Interviewer: The target is a thioesterase superfamily protein from Alphaproteobacteria: MTSEIHLDPPTEGFKRHFRQSPLTNPWGPLYSKNTGSAIHIGLWLAEPHTNSRGLAHGGLITALADNAMGLSCGLGIENIAGLVTVGLTVDFLSSARIGQWLEVQPEVVKTGSTLSFAQCLVTADDKACARANATFSVLKR

The starting minibinder is: SEVERQVEAALAQLVREVPVVREPAVRAEARELLREYIERFGFDPELLRNFIEHAGDDPGEFARYLRLMGVVN

The predicted pose of the binder on its target:
Amino acid sequence: MTSEIHLDPPTEGFKRHFRQSPLTNPWGPLYSKNTGSAIHIGLWLAEPHTNSRGLAHGGLITALADNAMGLSCGLGIENIAGLVTVGLTVDFLSSARIGQWLEVQPEVVKTGSTLSFAQCLVTADDKACARANATFSVLKR
Amino acid sequence: SEVERQVEAALAQLVREVPVVREPAVRAEARELLREYIERFGFDPELLRNFIEHAGDDPGEFARYLRLMGVVN
Repeated sequence: MTSEIHLDPPTEGFKRHFRQSPLTNPWGPLYSKNTGSAIHIGLWLAEPHTNSRGLAHGGLITALADNAMGLSCGLGIENIAGLVTVGLTVDFLSSARIGQWLEVQPEVVKTGSTLSFAQCLVTADDKACARANATFSVLKR
Repeated sequence: SEVERQVEAALAQLVREVPVVREPAVRAEARELLREYIERFGFDPELLRNFIEHAGDDPGEFARYLRLMGVVN
């Protein structure tokens, strides 16, 4: 591999993501930002992220949305031990392409004692490409 | 064991770089969560560095990030 400078995230606050999972590890490098109320996740779209038409795969967008919404819900729970996705809905609004910055922007809607609810917008270079909402079952310590 | 050595090495780095981890209760919680994480996923020095960069020196944010490190769907 030649010495190559990786593109920095396009806005301030993003740093290399602090967690891995077997599903998303191959999609890296992932970046994340704590806005105080949510964890945004982003990446630069490249060929491994694409479907057979060369556009960002809907499954990848779905997995990142699920992850970012879950992390954001967990962020607000002091004694959090785990989260399980109970429901997840994603509406795909437009395509996203190689070279764009894909970013999941969650919003925690409600944190109950056993269930948490979140939604998100997903953007490619600041243009909405998906929206989602999710319900998580919460495990506390 | 190897897991315990990795846990203690990671914890020592946290104690050096993140002042809030020097408090005994925070350190004990960090040890438990690191053990859970390392047992499942192994030790990754780059991820520990990324975690430290995110957690910074805010005690409340550190605790949240530490719990998130080992948690999720």

All structures and binding outcomes here are computed, and none has been checked by experiment.

The first round makes Tyr65Leu/Asn73Tyr in the binder. Tyr65, on helix 4, lies against target Phe18 and hydrogen-bonds to Asn34, while the terminal Asn73 touches target Leu83. What happens?

Designer: The pair is predicted to bind better and becomes the template for further mutations. Leu65 makes little contact, but Tyr73 nestles among target Asp66, Asn67, Gly70, Leu83 and Phe136, hydrogen-bonding to Asp66. Its ring and hydroxyl probably suit this partly greasy, partly polar site, though this round cannot separate the two mutations.

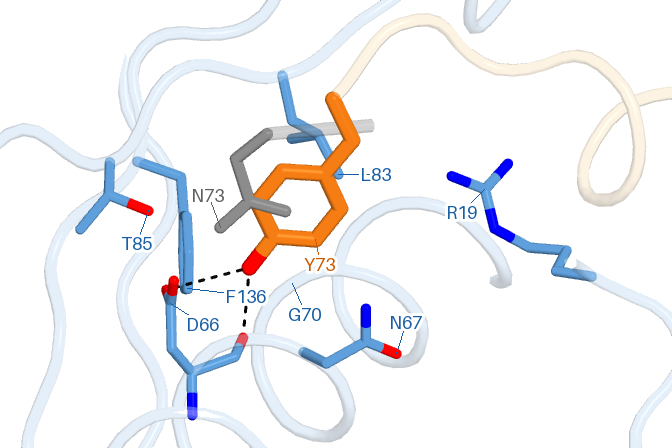
Asn73Tyr near target Asp66, Leu83 and Phe136, with the old side chain gray, the new one orange and target residues blue. Each close-up shows one of several predicted models, with close polar atoms joined by dashes; only those that persist from model to model count as bonds in the text.

Interviewer: His54, on binder helix 3, touches target Lys15, Phe18 and Ser32, with hydrogen bonds to Ser32 and the Arg16 backbone. What about His54Gln?

Designer: Predicted binding is weaker. Glutamine keeps both hydrogen bonds but no longer packs against Ser32, and binder Asn50 loses its bond to the target His17 backbone. The flat ring may fill this spot better than a flexible amide.

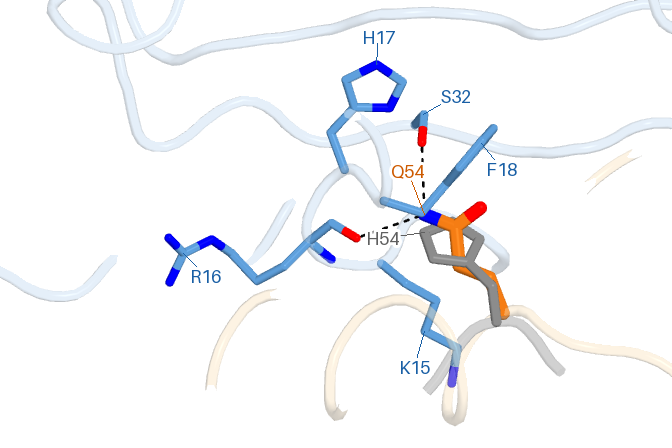
His54Gln beside target Lys15, Phe18 and Ser32.

Interviewer: In the binder's tail, Val72 forms backbone hydrogen bonds with target Ala81 and Leu83. How does Val72Pro fare?

Designer: It is predicted to strengthen binding and joins the template. Proline, lacking a backbone NH, gives up the Ala81 bond but keeps the one to Leu83, and binder Leu68 regains a contact with target Leu71. Plausibly the ring stiffens the tail in its bound shape.

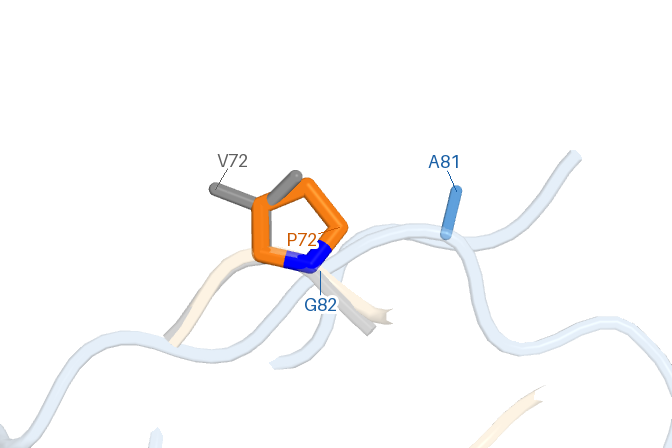
Val72Pro beside target Ala81 and Gly82.

Interviewer: And Leu47Thr/Met69Trp? Leu47, on helix 3, rests on target Phe18, Arg19 and Gln20, and binder Met69 also meets Phe18.

Designer: That design is predicted to bind worse, so the template stays. Thr47 loses Phe18, while Trp69 contacts and hydrogen-bonds with Phe18 and Arg19. The cost could come from threonine's polarity or tryptophan's bulk.

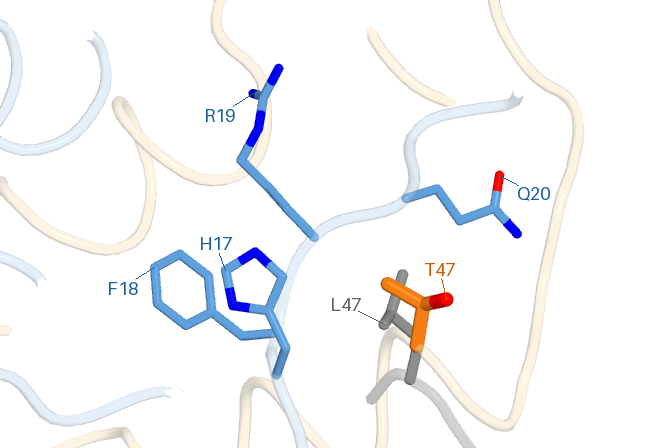
Leu47Thr with target Phe18, Arg19 and Gln20.

Interviewer: Next is Tyr37Gln/Phe51Trp. Tyr37, on helix 2, hydrogen-bonds to target Gln20, and Phe51, on helix 3, leans on target Phe18.

Designer: Predicted binding is much weaker. Both new residues keep those partners, and Trp51 adds a bond to the Phe18 backbone. Elsewhere, however, some packing is lost, along with the salt bridge from binder Glu36 to target Arg141. Either mutation might shift how the binder sits.

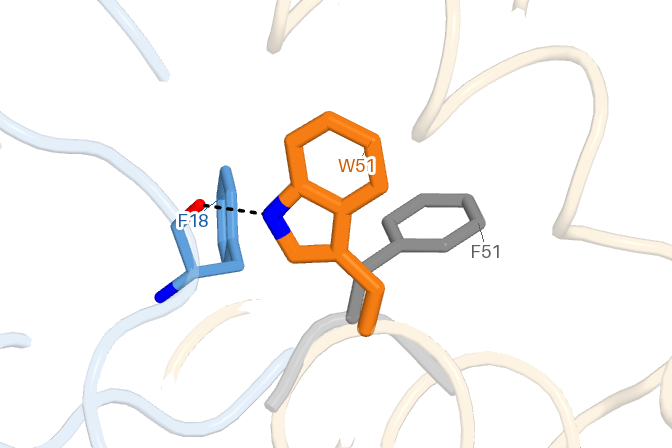
Phe51Trp next to target Phe18.

Interviewer: What does Glu36Phe do? In the template, this helix 2 glutamate pairs with target Arg141.

Designer: It is predicted to weaken binding greatly. Phe36 finds no stable partner, and the contacts from binder Tyr37 to target Gln20 and binder Val71 to target Ala81 disappear. The charge pair probably anchors this helix in a way a neutral ring cannot.

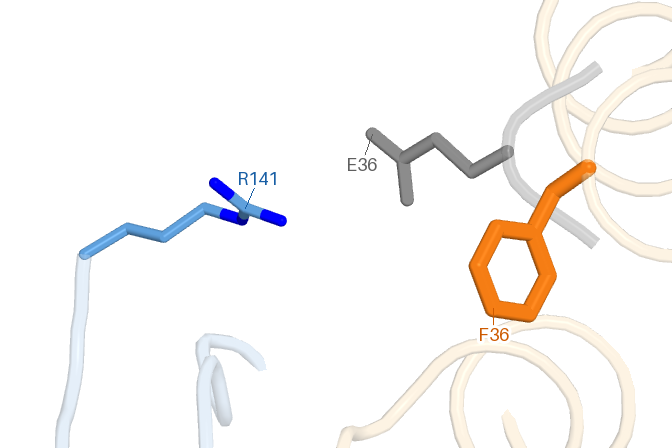
Glu36Phe with target Arg141.

Interviewer: Leu47Arg/Phe51Tyr changes two binder residues that touch target Phe18, with Leu47 also reaching Arg19 and Gln20. What is the result?

Designer: The pair is predicted to bind far worse. Both new side chains only graze the target, and binder Leu68 loses target Ile39. Added charge and polarity seem to disrupt the packing around Phe18, though neither mutation can be blamed alone.

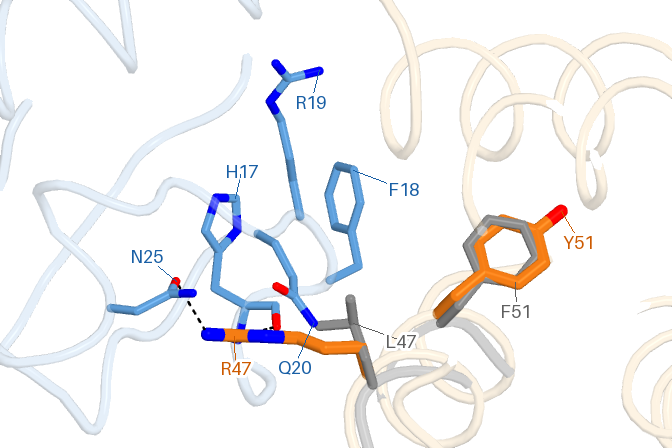
Leu47Arg/Phe51Tyr near target His17, Phe18, Arg19 and Gln20.

Interviewer: Tyr73Asn restores the binder's original last residue, replacing the ring that sits among target Asp66, Asn67, Gly70, Leu83 and Phe136. What follows?

Designer: Predicted binding is weaker, so tyrosine stays. Asparagine merely brushes target Arg19, Asn67 and Leu83 and makes no bond to Asp66. This isolates a contribution from Tyr73, probably because it is long enough to span the site.

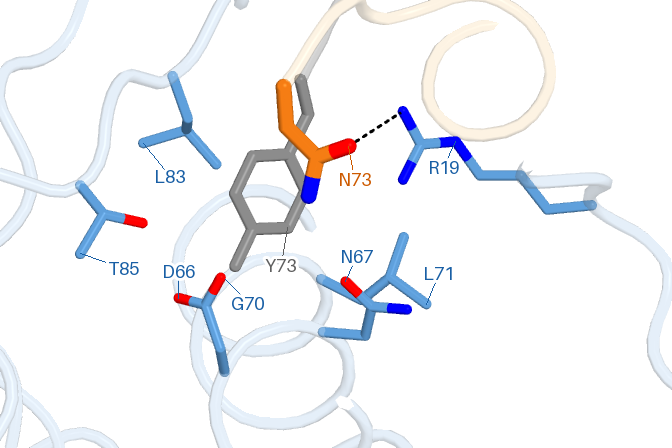
Tyr73Asn near target Asp66, Asn67 and Leu83.

Interviewer: Leu68, on binder helix 4, contacts target Phe18, Ile39, Leu71, Gly74 and Leu75, and its backbone bonds to Arg19. How about Leu68Gly?

Designer: It is predicted to bind worse. Of those contacts, only the backbone bond survives. Glycine likely leaves the hydrophobic patch uncovered and may also loosen the helix.

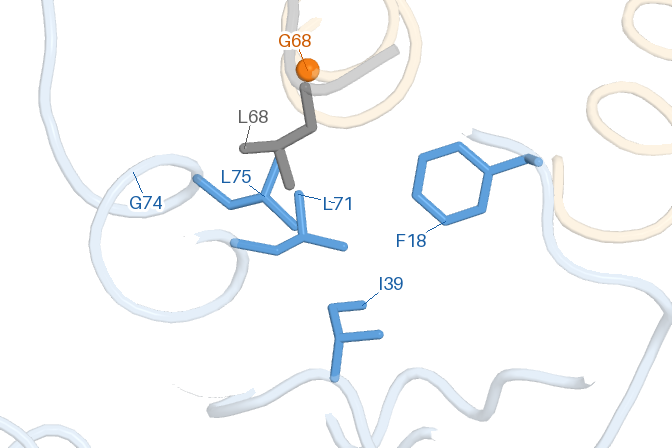
Leu68Gly with target Phe18, Ile39, Leu71, Gly74 and Leu75.

Interviewer: In the current template, binder Leu65 rests against target Phe18. What comes of Leu65Gln?

Designer: The mutation is predicted to weaken binding. Gln65 hardly reaches target Phe18 or Asn34, and binder Phe51 also loses Phe18. A nonpolar side chain here may help hold the cluster around that ring together.

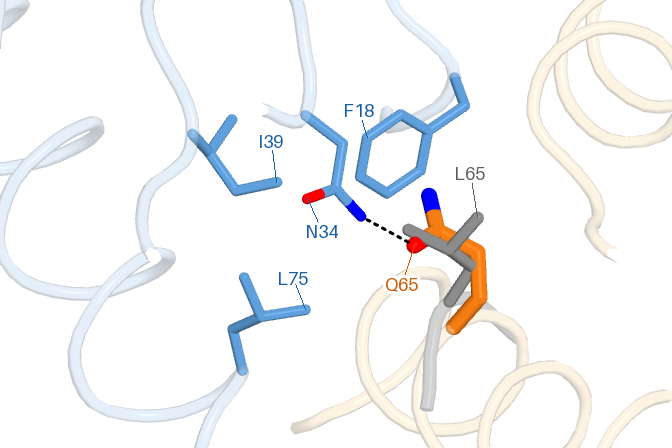
Leu65Gln near target Phe18 and Asn34.

Interviewer: And Leu65Asn, at that same contact with target Phe18?

Designer: Predicted binding is again weaker than the template's. Asn65 only skims target Phe18, Asn34 and Leu75, and binder His54 loses its bond to target Ser32. Both amides appear too polar to replace leucine.

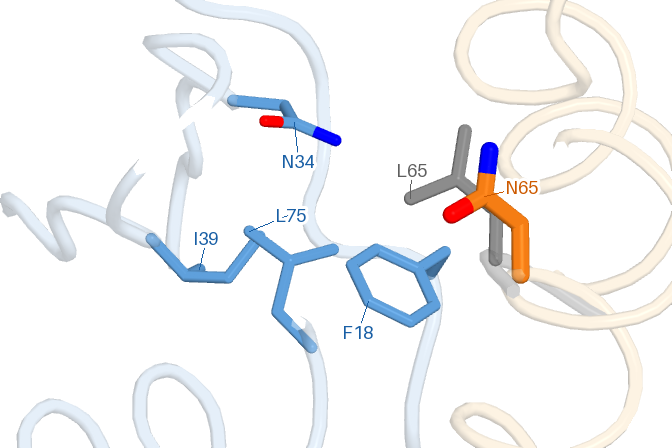
Leu65Asn near target Phe18, Asn34 and Leu75.

Interviewer: Leu47Ile/Glu53Pro alters helix 3. Leu47 touches target Phe18, Arg19 and Gln20, and the backbone of binder Glu53 bonds to target Lys15. How does it fare?

Designer: It is predicted to bind better, and both mutations enter the template. Ile47 keeps only Gln20, and Pro53 lies against Lys15. Binder His54 loses its Ser32 bond, binder Leu68 loses target Ile39 and Leu71, and binder Arg67 comes near the like-charged target Arg141. These contacts don't explain the gain, and neither mutation can take sole credit.

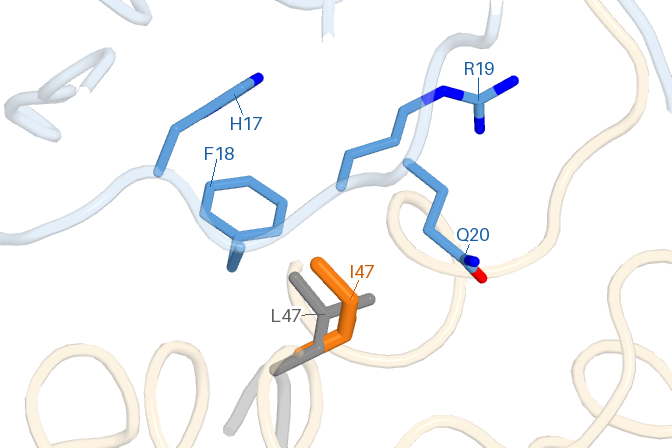
Leu47Ile with target Phe18, Arg19 and Gln20.

Interviewer: What does Tyr73Asn do on this template, where the tyrosine still bonds to target Asp66 and keeps the same neighbors?

Designer: Once more it is predicted to weaken binding. Asn73 hydrogen-bonds to target Arg19 and touches Leu83, which apparently cannot make up for the ring's broader fit.

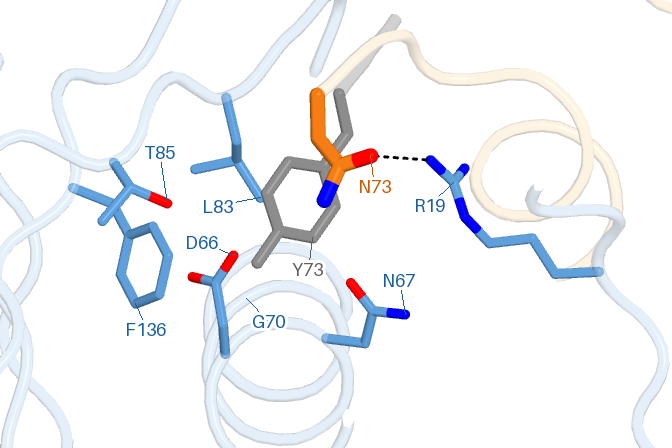
Tyr73Asn near target Arg19, Asp66, Leu83 and Phe136.

Interviewer: Now Asn50Leu/Leu68Tyr. Asn50, on helix 3, touches target Arg16 and bonds to the His17 backbone. Binder Leu68 sits on target Gly74 and Leu75 and keeps its backbone bond to Arg19.

Designer: Predicted binding is far weaker. The binder's placement is too uncertain to describe new contacts. Leucine cannot make asparagine's side-chain hydrogen bonds, and tyrosine may crowd the patch, but either explanation is conjecture.

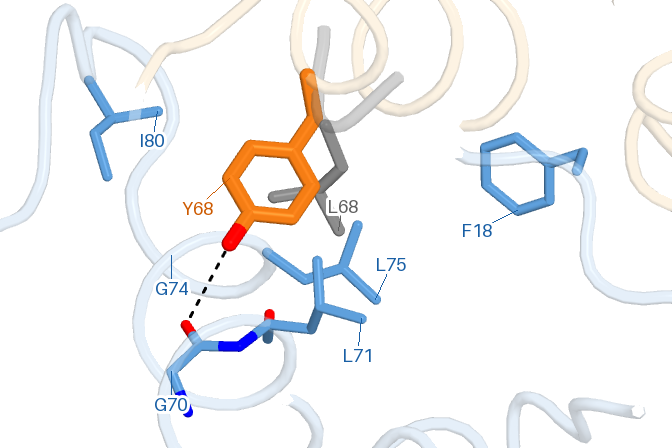
Leu68Tyr with target Leu71, Gly74 and Leu75.

Interviewer: What about Leu68His alone, replacing that leucine over target Gly74 and Leu75?

Designer: It is predicted to bind much worse. Histidine touches target Leu71, Gly74 and Leu75 and even bonds to the backbones of both leucines, but binder Arg67 loses target Glu78 and Ile80, and binder Glu61 loses target Asn34. Burying a polar ring here probably costs more than the new bonds return.

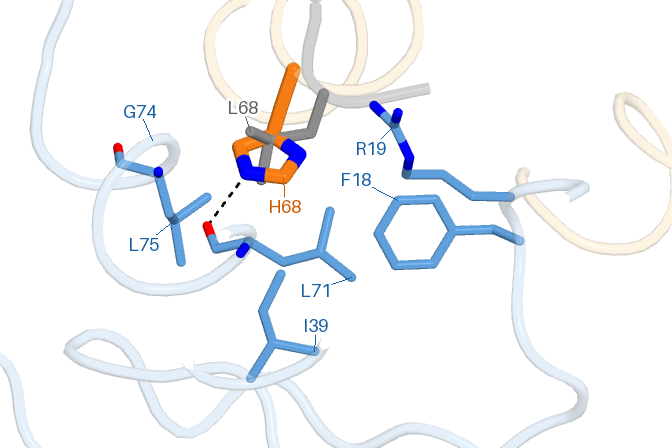
Leu68His among target Arg19, Leu71, Gly74 and Leu75.

Interviewer: And Asp44Asn/Arg67Gln? Asp44, in a binder loop, just brushes target Gln20. Arg67, on helix 4, bonds to the target Glu78 backbone, touches Ile80 and lies near Arg141.

Designer: Predicted binding is about the same, so the template stands. Asn44 bonds to Gln20, and Gln67 rests on target Asn79 and Ile80 without the charge repulsion. The Glu78 bond goes, as does binder Glu61's bond to target Asn34, so gains and losses may cancel.

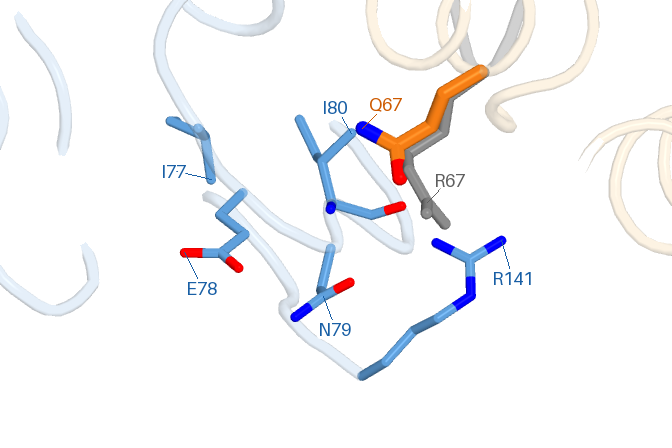
Arg67Gln near target Glu78, Asn79, Ile80 and Arg141.

Interviewer: Which design comes out best overall?

Designer: The one carrying Leu47Ile/Glu53Pro/Tyr65Leu/Val72Pro/Asn73Tyr. It is predicted to bind far better than the start, with a confidently modelled interface.

Its sequence is: SEVERQVEAALAQLVREVPVVREPAVRAEARELLREYIERFGFDPEILRNFIPHAGDDPGEFARLLRLMGVPY

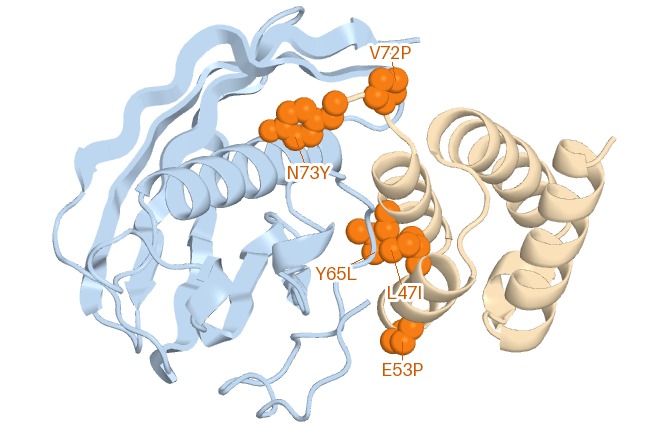
The final complex, with the target pale blue, the binder pale orange and side chains that differ from the start as orange spheres.

Interviewer: So what does this target want from a binder?

Designer: The predictions favor a tail with proline at 72 and tyrosine at 73, reaching target Asp66, Leu83 and Phe136. They favor leucine at binder position 68 over target Gly74 and Leu75, and binder Leu65 and His54 around target Phe18, where Phe51 also sits. Binder position 36 is best kept as glutamate, paired with target Arg141. Binder Ile47 and Pro53 are supported only as a pair.

The changes to avoid are removing that salt bridge, putting glycine or a polar ring at 68, and placing amides at 54, 65 or 73. Extra hydrogen bonds alone are a poor guide, since several designs gain them and are still predicted to bind worse.